# Tuning a minibinder against a LEA type 2 family protein

The target is a LEA type 2 family protein from a Flavobacteriales bacterium.

Target sequence: MSRLFAKSSCLLLLVLLLSNCSYKEVVFKGVQDIQVGKFDKAGMEVTATVALENPNSYSINVKDPDVDVFLNNLYLGKAHLDRQVVLAARSSEVYIIPLHASFDGGGGNVLAALISTAISGKGELKLKGTVTGGLGPFFRKKFPFEETEMIDLKGK

Starting binder: SEEELEEKAAETALALIEQIREISKNGGGSLRTVLITIIATVFAAGALYILYRRMRKREEEEQQ

Backbone model:
Amino acid sequence: MSRLFAKSSCLLLLVLLLSNCSYKEVVFKGVQDIQVGKFDKAGMEVTATVALENPNSYSINVKDPDVDVFLNNLYLGKAHLDRQVVLAARSSEVYIIPLHASFDGGGGNVLAALISTAISGKGELKLKGTVTGGLGPFFRKKFPFEETEMIDLKGK
Amino acid sequence: SEEELEEKAAETALALIEQIREISKNGGGSLRTVLITIIATVFAAGALYILYRRMRKREEEEQQ
């Protein structure tokens, strides 16, 4: 009995260690500024100045997000990161994030999507794509994501 | 008319930006909130710029 309990305790400890693999979420502290640069046939250049905290003991590398953007199921376009953003370990800093946003067909769906939002009183924003994340200098993996946010225009 | 639709669409884009700002205040510190806030704001601002350019171009044509 004691040997079985000892083995079970060791396995449980290992499971708890794996379950507590300790990614602490990045803390969003605010958007300080959004500067719009060129808007041309290639798209819109944007620089977002964001205050972020990385509570982890390791750096987080964010690169090559490839995000398709939909409003009320109408495809608006794509957003991507012009360069890697590195969140330093145990940091609370302001980051300058360069983005490129391209509108599909020069924004052909923009009018229809906004009118649909006006009629329904709700905007369903969907972000679908991949992002490449890195932990330290050697580990990099592409992660799929799909996020949906319902934006209700009927205020109270 | 196309002018009325564009004006309504611009009003709607402004309303979306306001609600995104409220979501940012209430959304806490998650990475999801950061992504939604940044990307939604960028696309809403771009949509307004596209609509503004279309309205301004129409005004120039009417004055000729």
């Amino acid at each position: 009995m004691s040997r079985l309990f000892a083995k079970s305790s060791c396995l449980l400890l290992l499971v708890l260690l794996l379950s507590n693999c300790s990614y602490k979420e990045v803390v969003f502290k605010g958007v300080q500024d959004i500067q719009v640069g060129k808007f041309d046939k290639a798209g819109m250049e944007v620089t977002a100045t964001v205050a972020l905290e990385n509570p982890n003991s390791y750096s987080i590398n964010v690169k090559d997000p490839d995000v398709d953007v939909f409003l009320n199921n109408l495809y608006l376009g794509k957003a991507h990161l012009d360069r890697q953003v590195v969140l330093a370990a145990r940091s609370s800093e302001v980051y300058i994030i360069p983005l490129h946003a391209s509108f599909d067909g020069g924004g052909g769906n923009v009018l229809a999507a906004l009118i649909s939002t006006a009629i329904s009183g709700k905007g369903e924003l969907k972000l679908k794509g991949t992002v490449t994340g890195g932990l330290g200098p050697f580990f990099r993996k592409k992660f799929p994501f799909e996020e949906t946010e319902m934006i209700d225009l009927k205020g109270k | 008319s196309e002018e009325e639709l564009e004006e309504k669409a611009a009003e709607t884009a402004l309303a979306l930006i306001e609600q995104i700002r409220e979501i940012s205040k209430n959304g806490g510190g998650s990475l999801r909130t950061v992504l939604i806030t940044i990307i939604a704001t960028v696309f809403a601002a771009g949509a307004l710029y596209i609509l503004y350019r279309r309205m301004r171009k129409r005004e120039e044509e009417e004055q000729q």

All structures and outcomes here are computed predictions, not laboratory measurements.

## 1. How does the binder respond to L16→V/A40→S?

Result: Predicted affinity falls. In the binder's first helix, L16 rests against target T117, I151 and L153, while the shorter valine reaches only I151. Position 40, in the second helix, just grazes target L125 either way. Lost reach at 16 is the likelier cause, so both mutations are dropped.

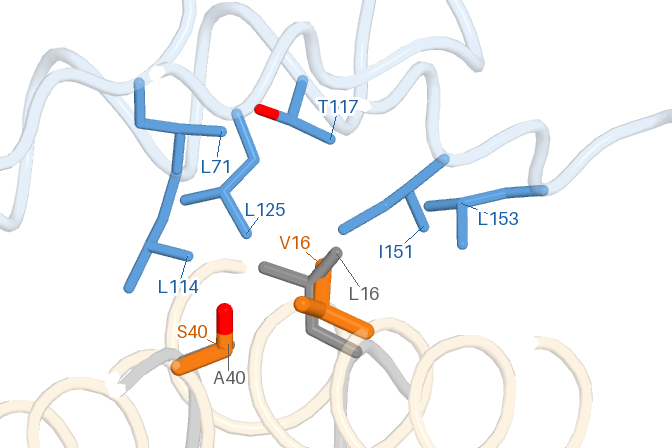
L16→V/A40→S near target T117, L125, I151 and L153, with old side chains gray, new ones orange and target residues blue. In every panel, a dashed line is a polar contact in that particular model; only those that persist from model to model count as bonds in the text.

## 2. What happens with L16→Y/G29→W?

Result: Predicted affinity falls sharply. The variant cannot be placed reliably on the target, leaving no new contacts to read. Tyrosine may crowd the site L16 filled, or tryptophan may distort the binder loop where G29 makes a backbone hydrogen bond with target F28.

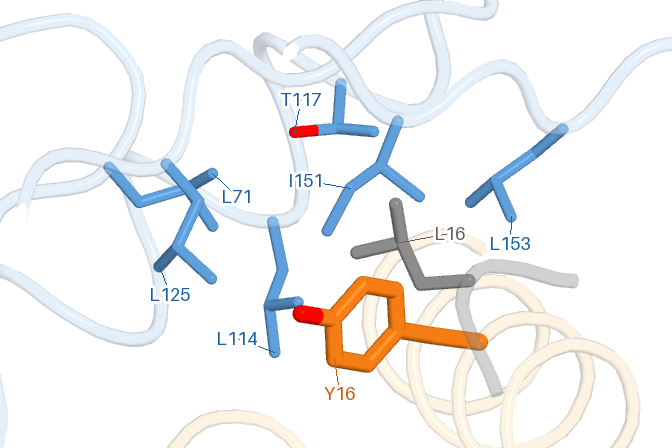
L16→Y beside target T117, I151 and L153.

## 3. What does V42→T do?

Result: Predicted affinity rises, giving a new best design so far. Threonine is about valine's size and keeps this second-helix position against target V46. Nearby, binder T37 picks up target V31 and binder I38 picks up target A48. The helix may settle better, though the contacts show no role for the new hydroxyl.

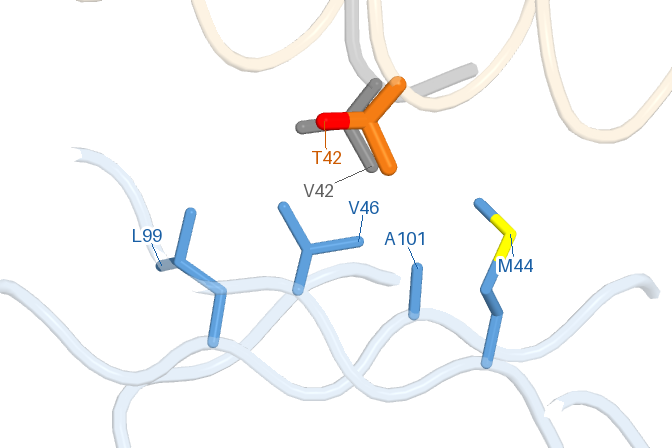
V42→T with target M44, V46, L99 and A101.

## 4. How does R32→Q/F43→M fare?

Result: A large fall in predicted affinity. Both mutations lie in the second helix. R32 forms salt bridges with target E147 and E149 and a hydrogen bond to the target's T148 backbone; neutral glutamine merely leans on E147. F43 fills a broad, mostly hydrophobic site, where the slimmer methionine loses target K78 and A101. Either loss could be responsible.

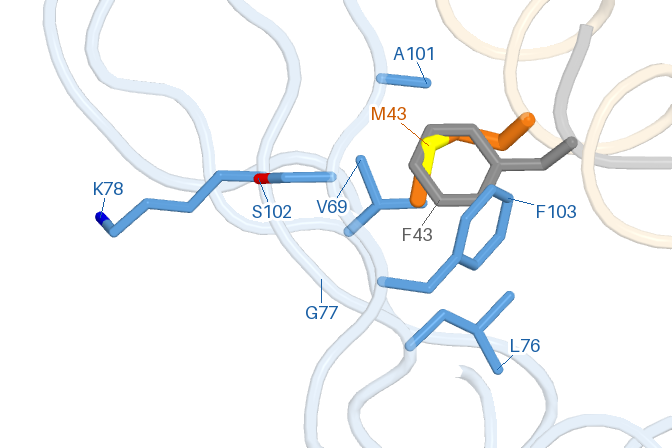
F43→M among target V69, L76, K78, A101 and F103.

## 5. What comes of I23→R/T33→Y?

Result: Predicted affinity falls. In the first helix, I23 only touches target E149, whereas arginine forms a salt bridge with it and bonds to the target's M150 backbone. However, tyrosine abandons T33's contact with target F28, and binder R32 loses its links to target E149 and T148. These losses may outweigh the gains.

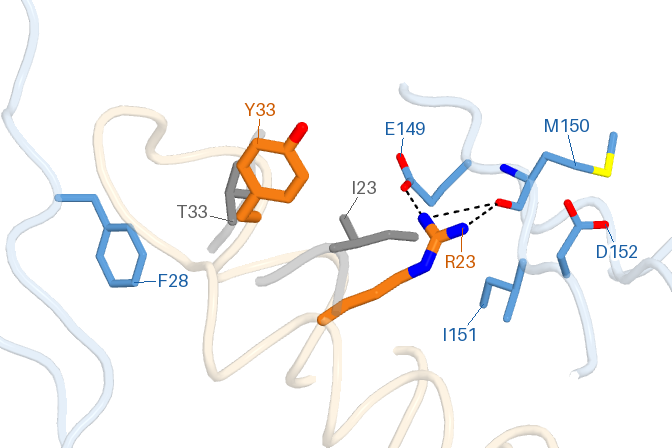
I23→R/T33→Y around target F28, E149 and M150.

## 6. Where does V34→A/A45→I lead?

Result: Predicted affinity rises, and both second-helix mutations join V42→T in the best design so far. Alanine keeps valine's contact with target F28, while isoleucine brushes target I34 and V36 from a previously unengaged position. Binder S24 and L31 gain target F28 and V26 respectively, and binder Q19 bonds to the target's D152 backbone. A closer fit is plausible, but neither mutation can be credited alone.

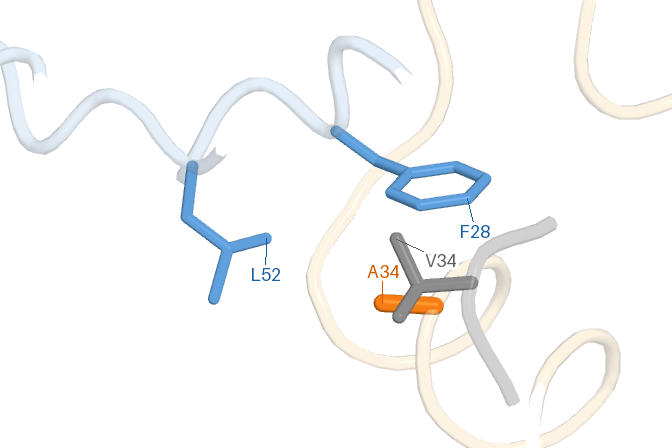
V34→A next to target F28 and L52.

## 7. What is the effect of S24→A/I36→F?

Result: Predicted affinity holds about level, and the pair is set aside. Alanine meets target F28 as serine did. In the second helix, phenylalanine extends I36's contact with target E149 to hydrophobic L125 and L127. That gain may be offset as binder L16 and Q19 slip off target L153.

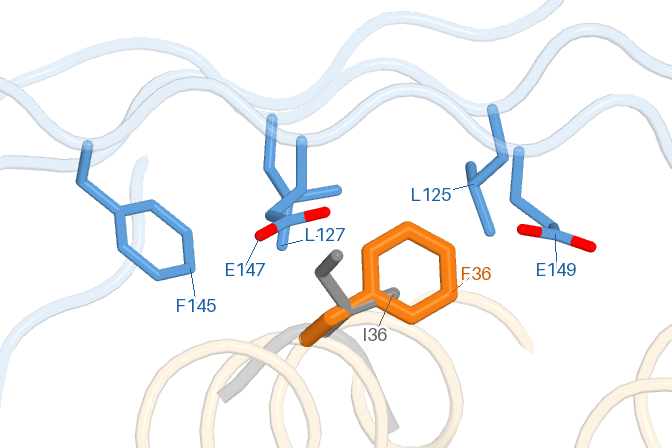
I36→F facing target L125, L127 and E149.

## 8. What about K8→I?

Result: Little change in predicted affinity, and K8 stays. Early in the first helix, lysine's long side chain lies across target I115 and A118, while isoleucine touches only I115. Extra hydrophobicity seems to buy nothing here.

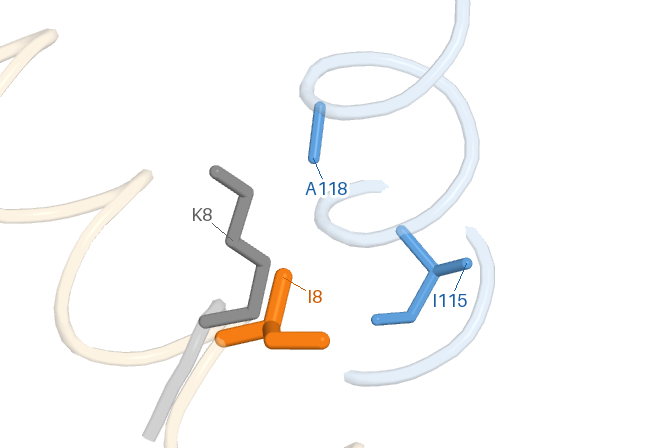
K8→I beside target I115 and A118.

## 9. How does Q19→H/S24→A turn out?

Result: Predicted affinity falls. In the first helix, histidine keeps Q19's contact with target I151 but loses L153 and the hydrogen bond to D152. A24 shifts from target F28 to V31, gaining a backbone hydrogen bond. Since S24→A appeared in the neutral variant 7, histidine is the stronger suspect.

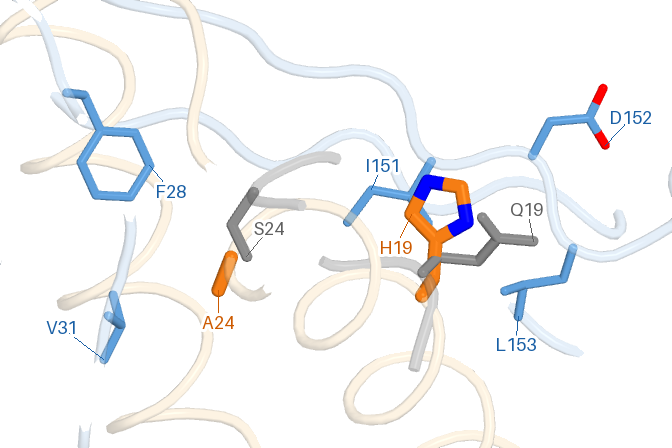
Q19→H/S24→A near target F28, V31, I151, D152 and L153.

## 10. What follows from L5→Y/F43→Y?

Result: Predicted affinity is essentially unchanged, so neither mutation is kept. Y5 sits on target I115 as leucine did. Y43 preserves most of phenylalanine's packing and adds hydrogen bonds to the target backbone at K78, A79 and S102. Those bonds may only repay the cost of taking a hydroxyl out of water.

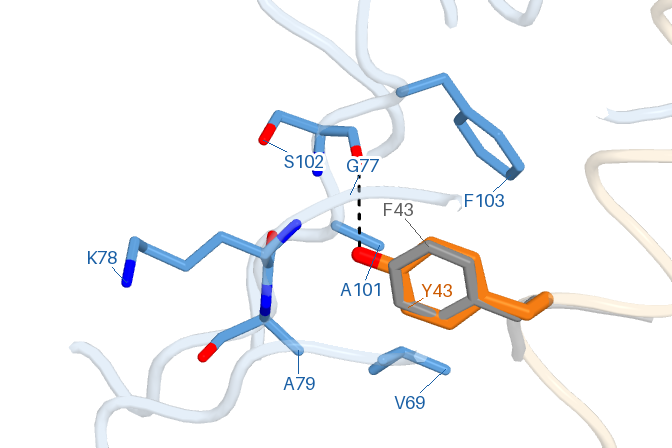
F43→Y with target K78, A79, S102 and F103.

## 11. What do we get from A34→K/L51→A?

Result: Predicted affinity falls steeply, and the modelled complex is too uncertain to interpret. In the best design so far, A34 lies against target F28 and L51, farther along the second helix, against target V110. A long, charged lysine probably suits that aromatic surface poorly, and alanine removes hydrophobic bulk at 51.

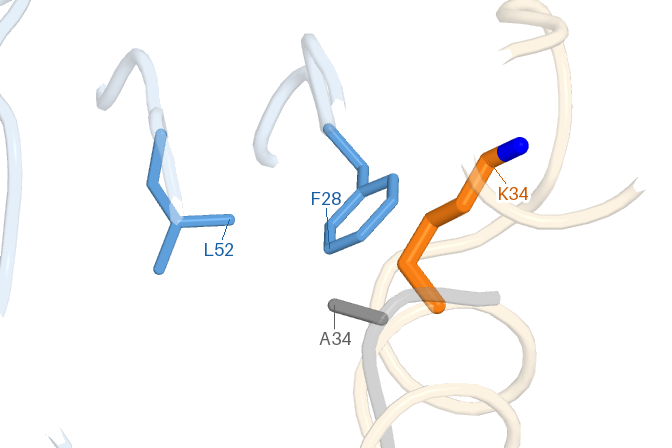
A34→K near target F28 and L52.

## 12. How does the design take F43→M/G46→A?

Result: Again with methionine at 43, predicted affinity falls a long way. It loses target L76, K78 and A79, all reached by the aromatic ring. One helical turn along, alanine presses on target M44 and F103, which glycine only skimmed. An underfilled site at 43 would explain both methionine variants, although crowding at 46 could contribute.

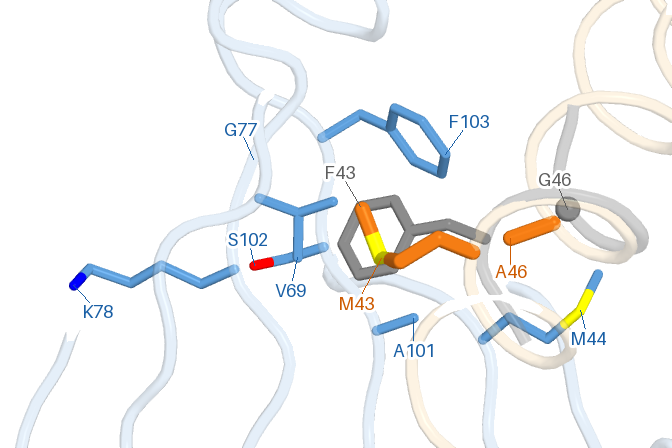
F43→M/G46→A among target M44, V69, K78 and F103.

## 13. What does A15→P/I39→L bring?

Result: A fall in predicted affinity. Proline largely gives up A15's contact with target L153 and, lacking a backbone NH, probably disturbs the first helix; binder T12 and I20 also lose contacts. In the second helix, leucine retains I39's contacts with target V67 and L127 but misses A79.

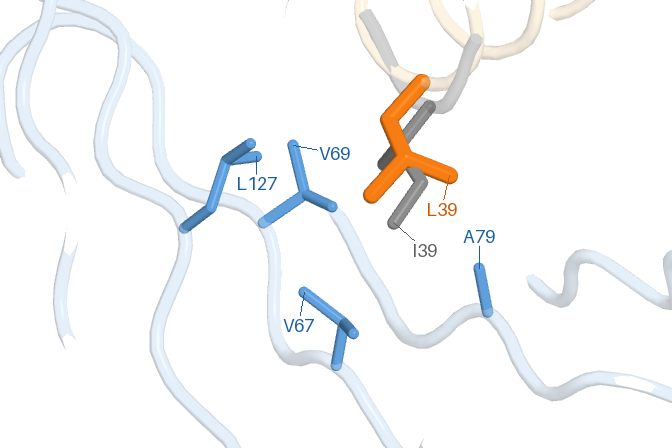
I39→L with target V67, A79 and L127.

## 14. What does Q19→H do alone?

Result: Predicted affinity falls, supporting the suspicion from variant 9. Histidine again loses target L153 and the D152 hydrogen bond, while binder L16 leaves target T117. That bond also vanishes in neutral variants, so the broader problem may be a rigid ring fitting less well than flexible glutamine.

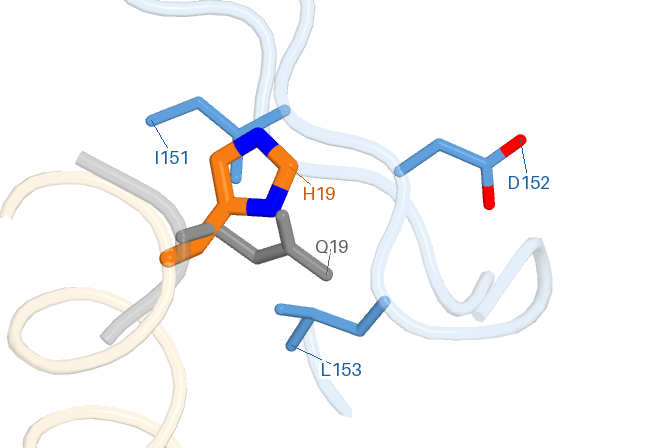
Q19→H beside target I151, D152 and L153.

## 15. How does T12→A/F43→I perform?

Result: Predicted affinity falls heavily. In the first helix, T12 spans target L114, T117 and A118, but alanine keeps only A118. Isoleucine at 43 holds target V69, L76 and F103 while losing G77, K78, A79 and A101. Hydrophobicity seems a poor substitute for the ring's shape, though both mutations shed packing.

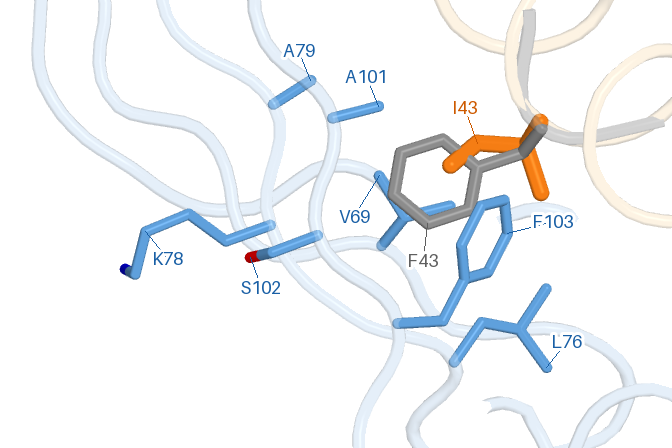
F43→I among target V69, L76, A79, A101 and F103.

## 16. What happens with K8→V/R54→K?

Result: Predicted affinity stays about where it was, and neither mutation is adopted. Like isoleucine earlier, valine keeps target I115 and loses A118. Late in the second helix, lysine gives up R54's glancing contact with target L111. Both positions appear peripheral.

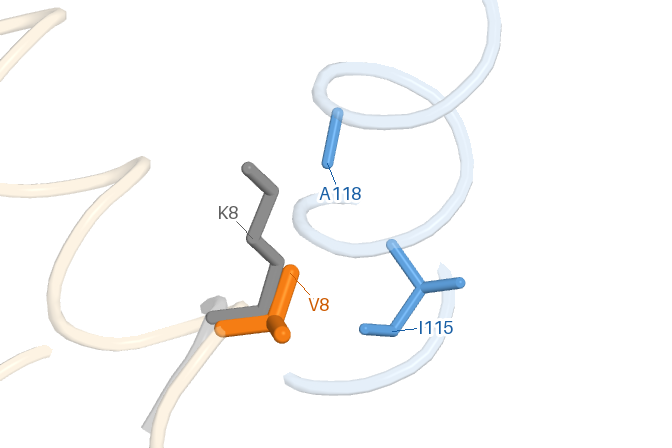
K8→V against target I115 and A118.

## 17. What is the outcome of S30→K/T42→W?

Result: There is a large fall in predicted affinity. In the loop, lysine loses S30's contact with target E25. Tryptophan keeps T42's contacts with target V46 and L99 and adds M44, A79, H100 and A101, yet binder S24 and T37 leave target F28. The bulky ring may wedge the helix out of position, although the loop mutation could also be responsible.

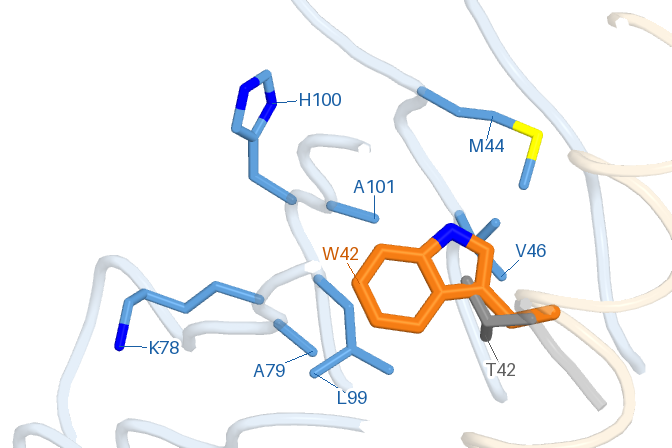
T42→W among target M44, V46, A79, L99 and A101.

## 18. How does I23→R/I36→F fare?

Result: Predicted affinity rises, and both mutations are kept. I23 has no lasting contact in the best design so far, but arginine forms a salt bridge with target E149, bonds to the M150 backbone and rests on I151. F36 adds target L125, L127 and E147 to I36's contact with E149. Binder R32 releases target E149 and T148 but gains F145.

Neither mutation yielded a gain with its earlier partner. They may complement each other, or T33→Y and S24→A may have masked their benefits.

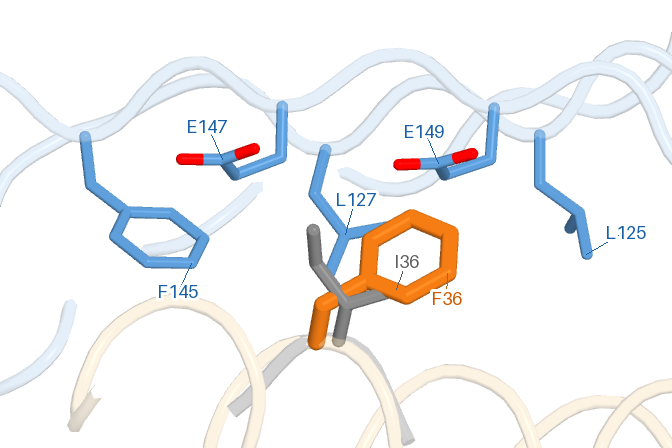
I36→F with target L125, L127, F145, E147 and E149.

## What this target wants

The best design overall carries I23→R/V34→A/I36→F/V42→T/A45→I. Its predicted affinity is far above the starting binder's, and its interface is modelled with confidence.

Final binder: SEEELEEKAAETALALIEQIRERSKNGGGSLRTALFTIIATTFAIGALYILYRRMRKREEEEQQ

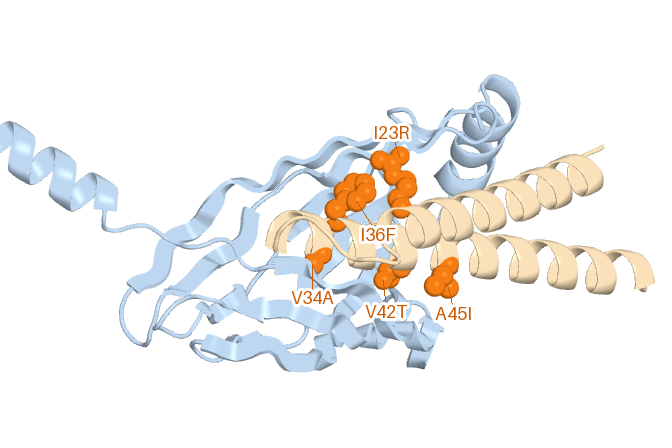
The final complex, with the target pale blue, the binder pale orange and the changed side chains as orange spheres.

The predictions favor a largely hydrophobic second helix lying against the target's strands. Binder position 43 appears to need an aromatic ring, phenylalanine or tyrosine, for the site around target V69, L76 and F103. Binder F36 and I39 cover target L127 and its neighbors. Small side chains suit the surrounding fit: threonine at 42, alanine at 34 (tested together with isoleucine at 45), and glycine at 29, whose backbone bonds to target F28.

On the first helix, the predictions favor keeping T12, L16 and Q19 against the target surface formed by L114, T117, I151 and L153. Arginines at binder positions 23 and 32 complement target E149 and E147, while positions 5, 8 and 54 tolerate the changes tried.

The predictions disfavor histidine at 19. They also warn against nonaromatic residues at 43, tryptophan at 29 or 42, lysine at 34 and proline at 15, though each of those was tested only alongside another mutation.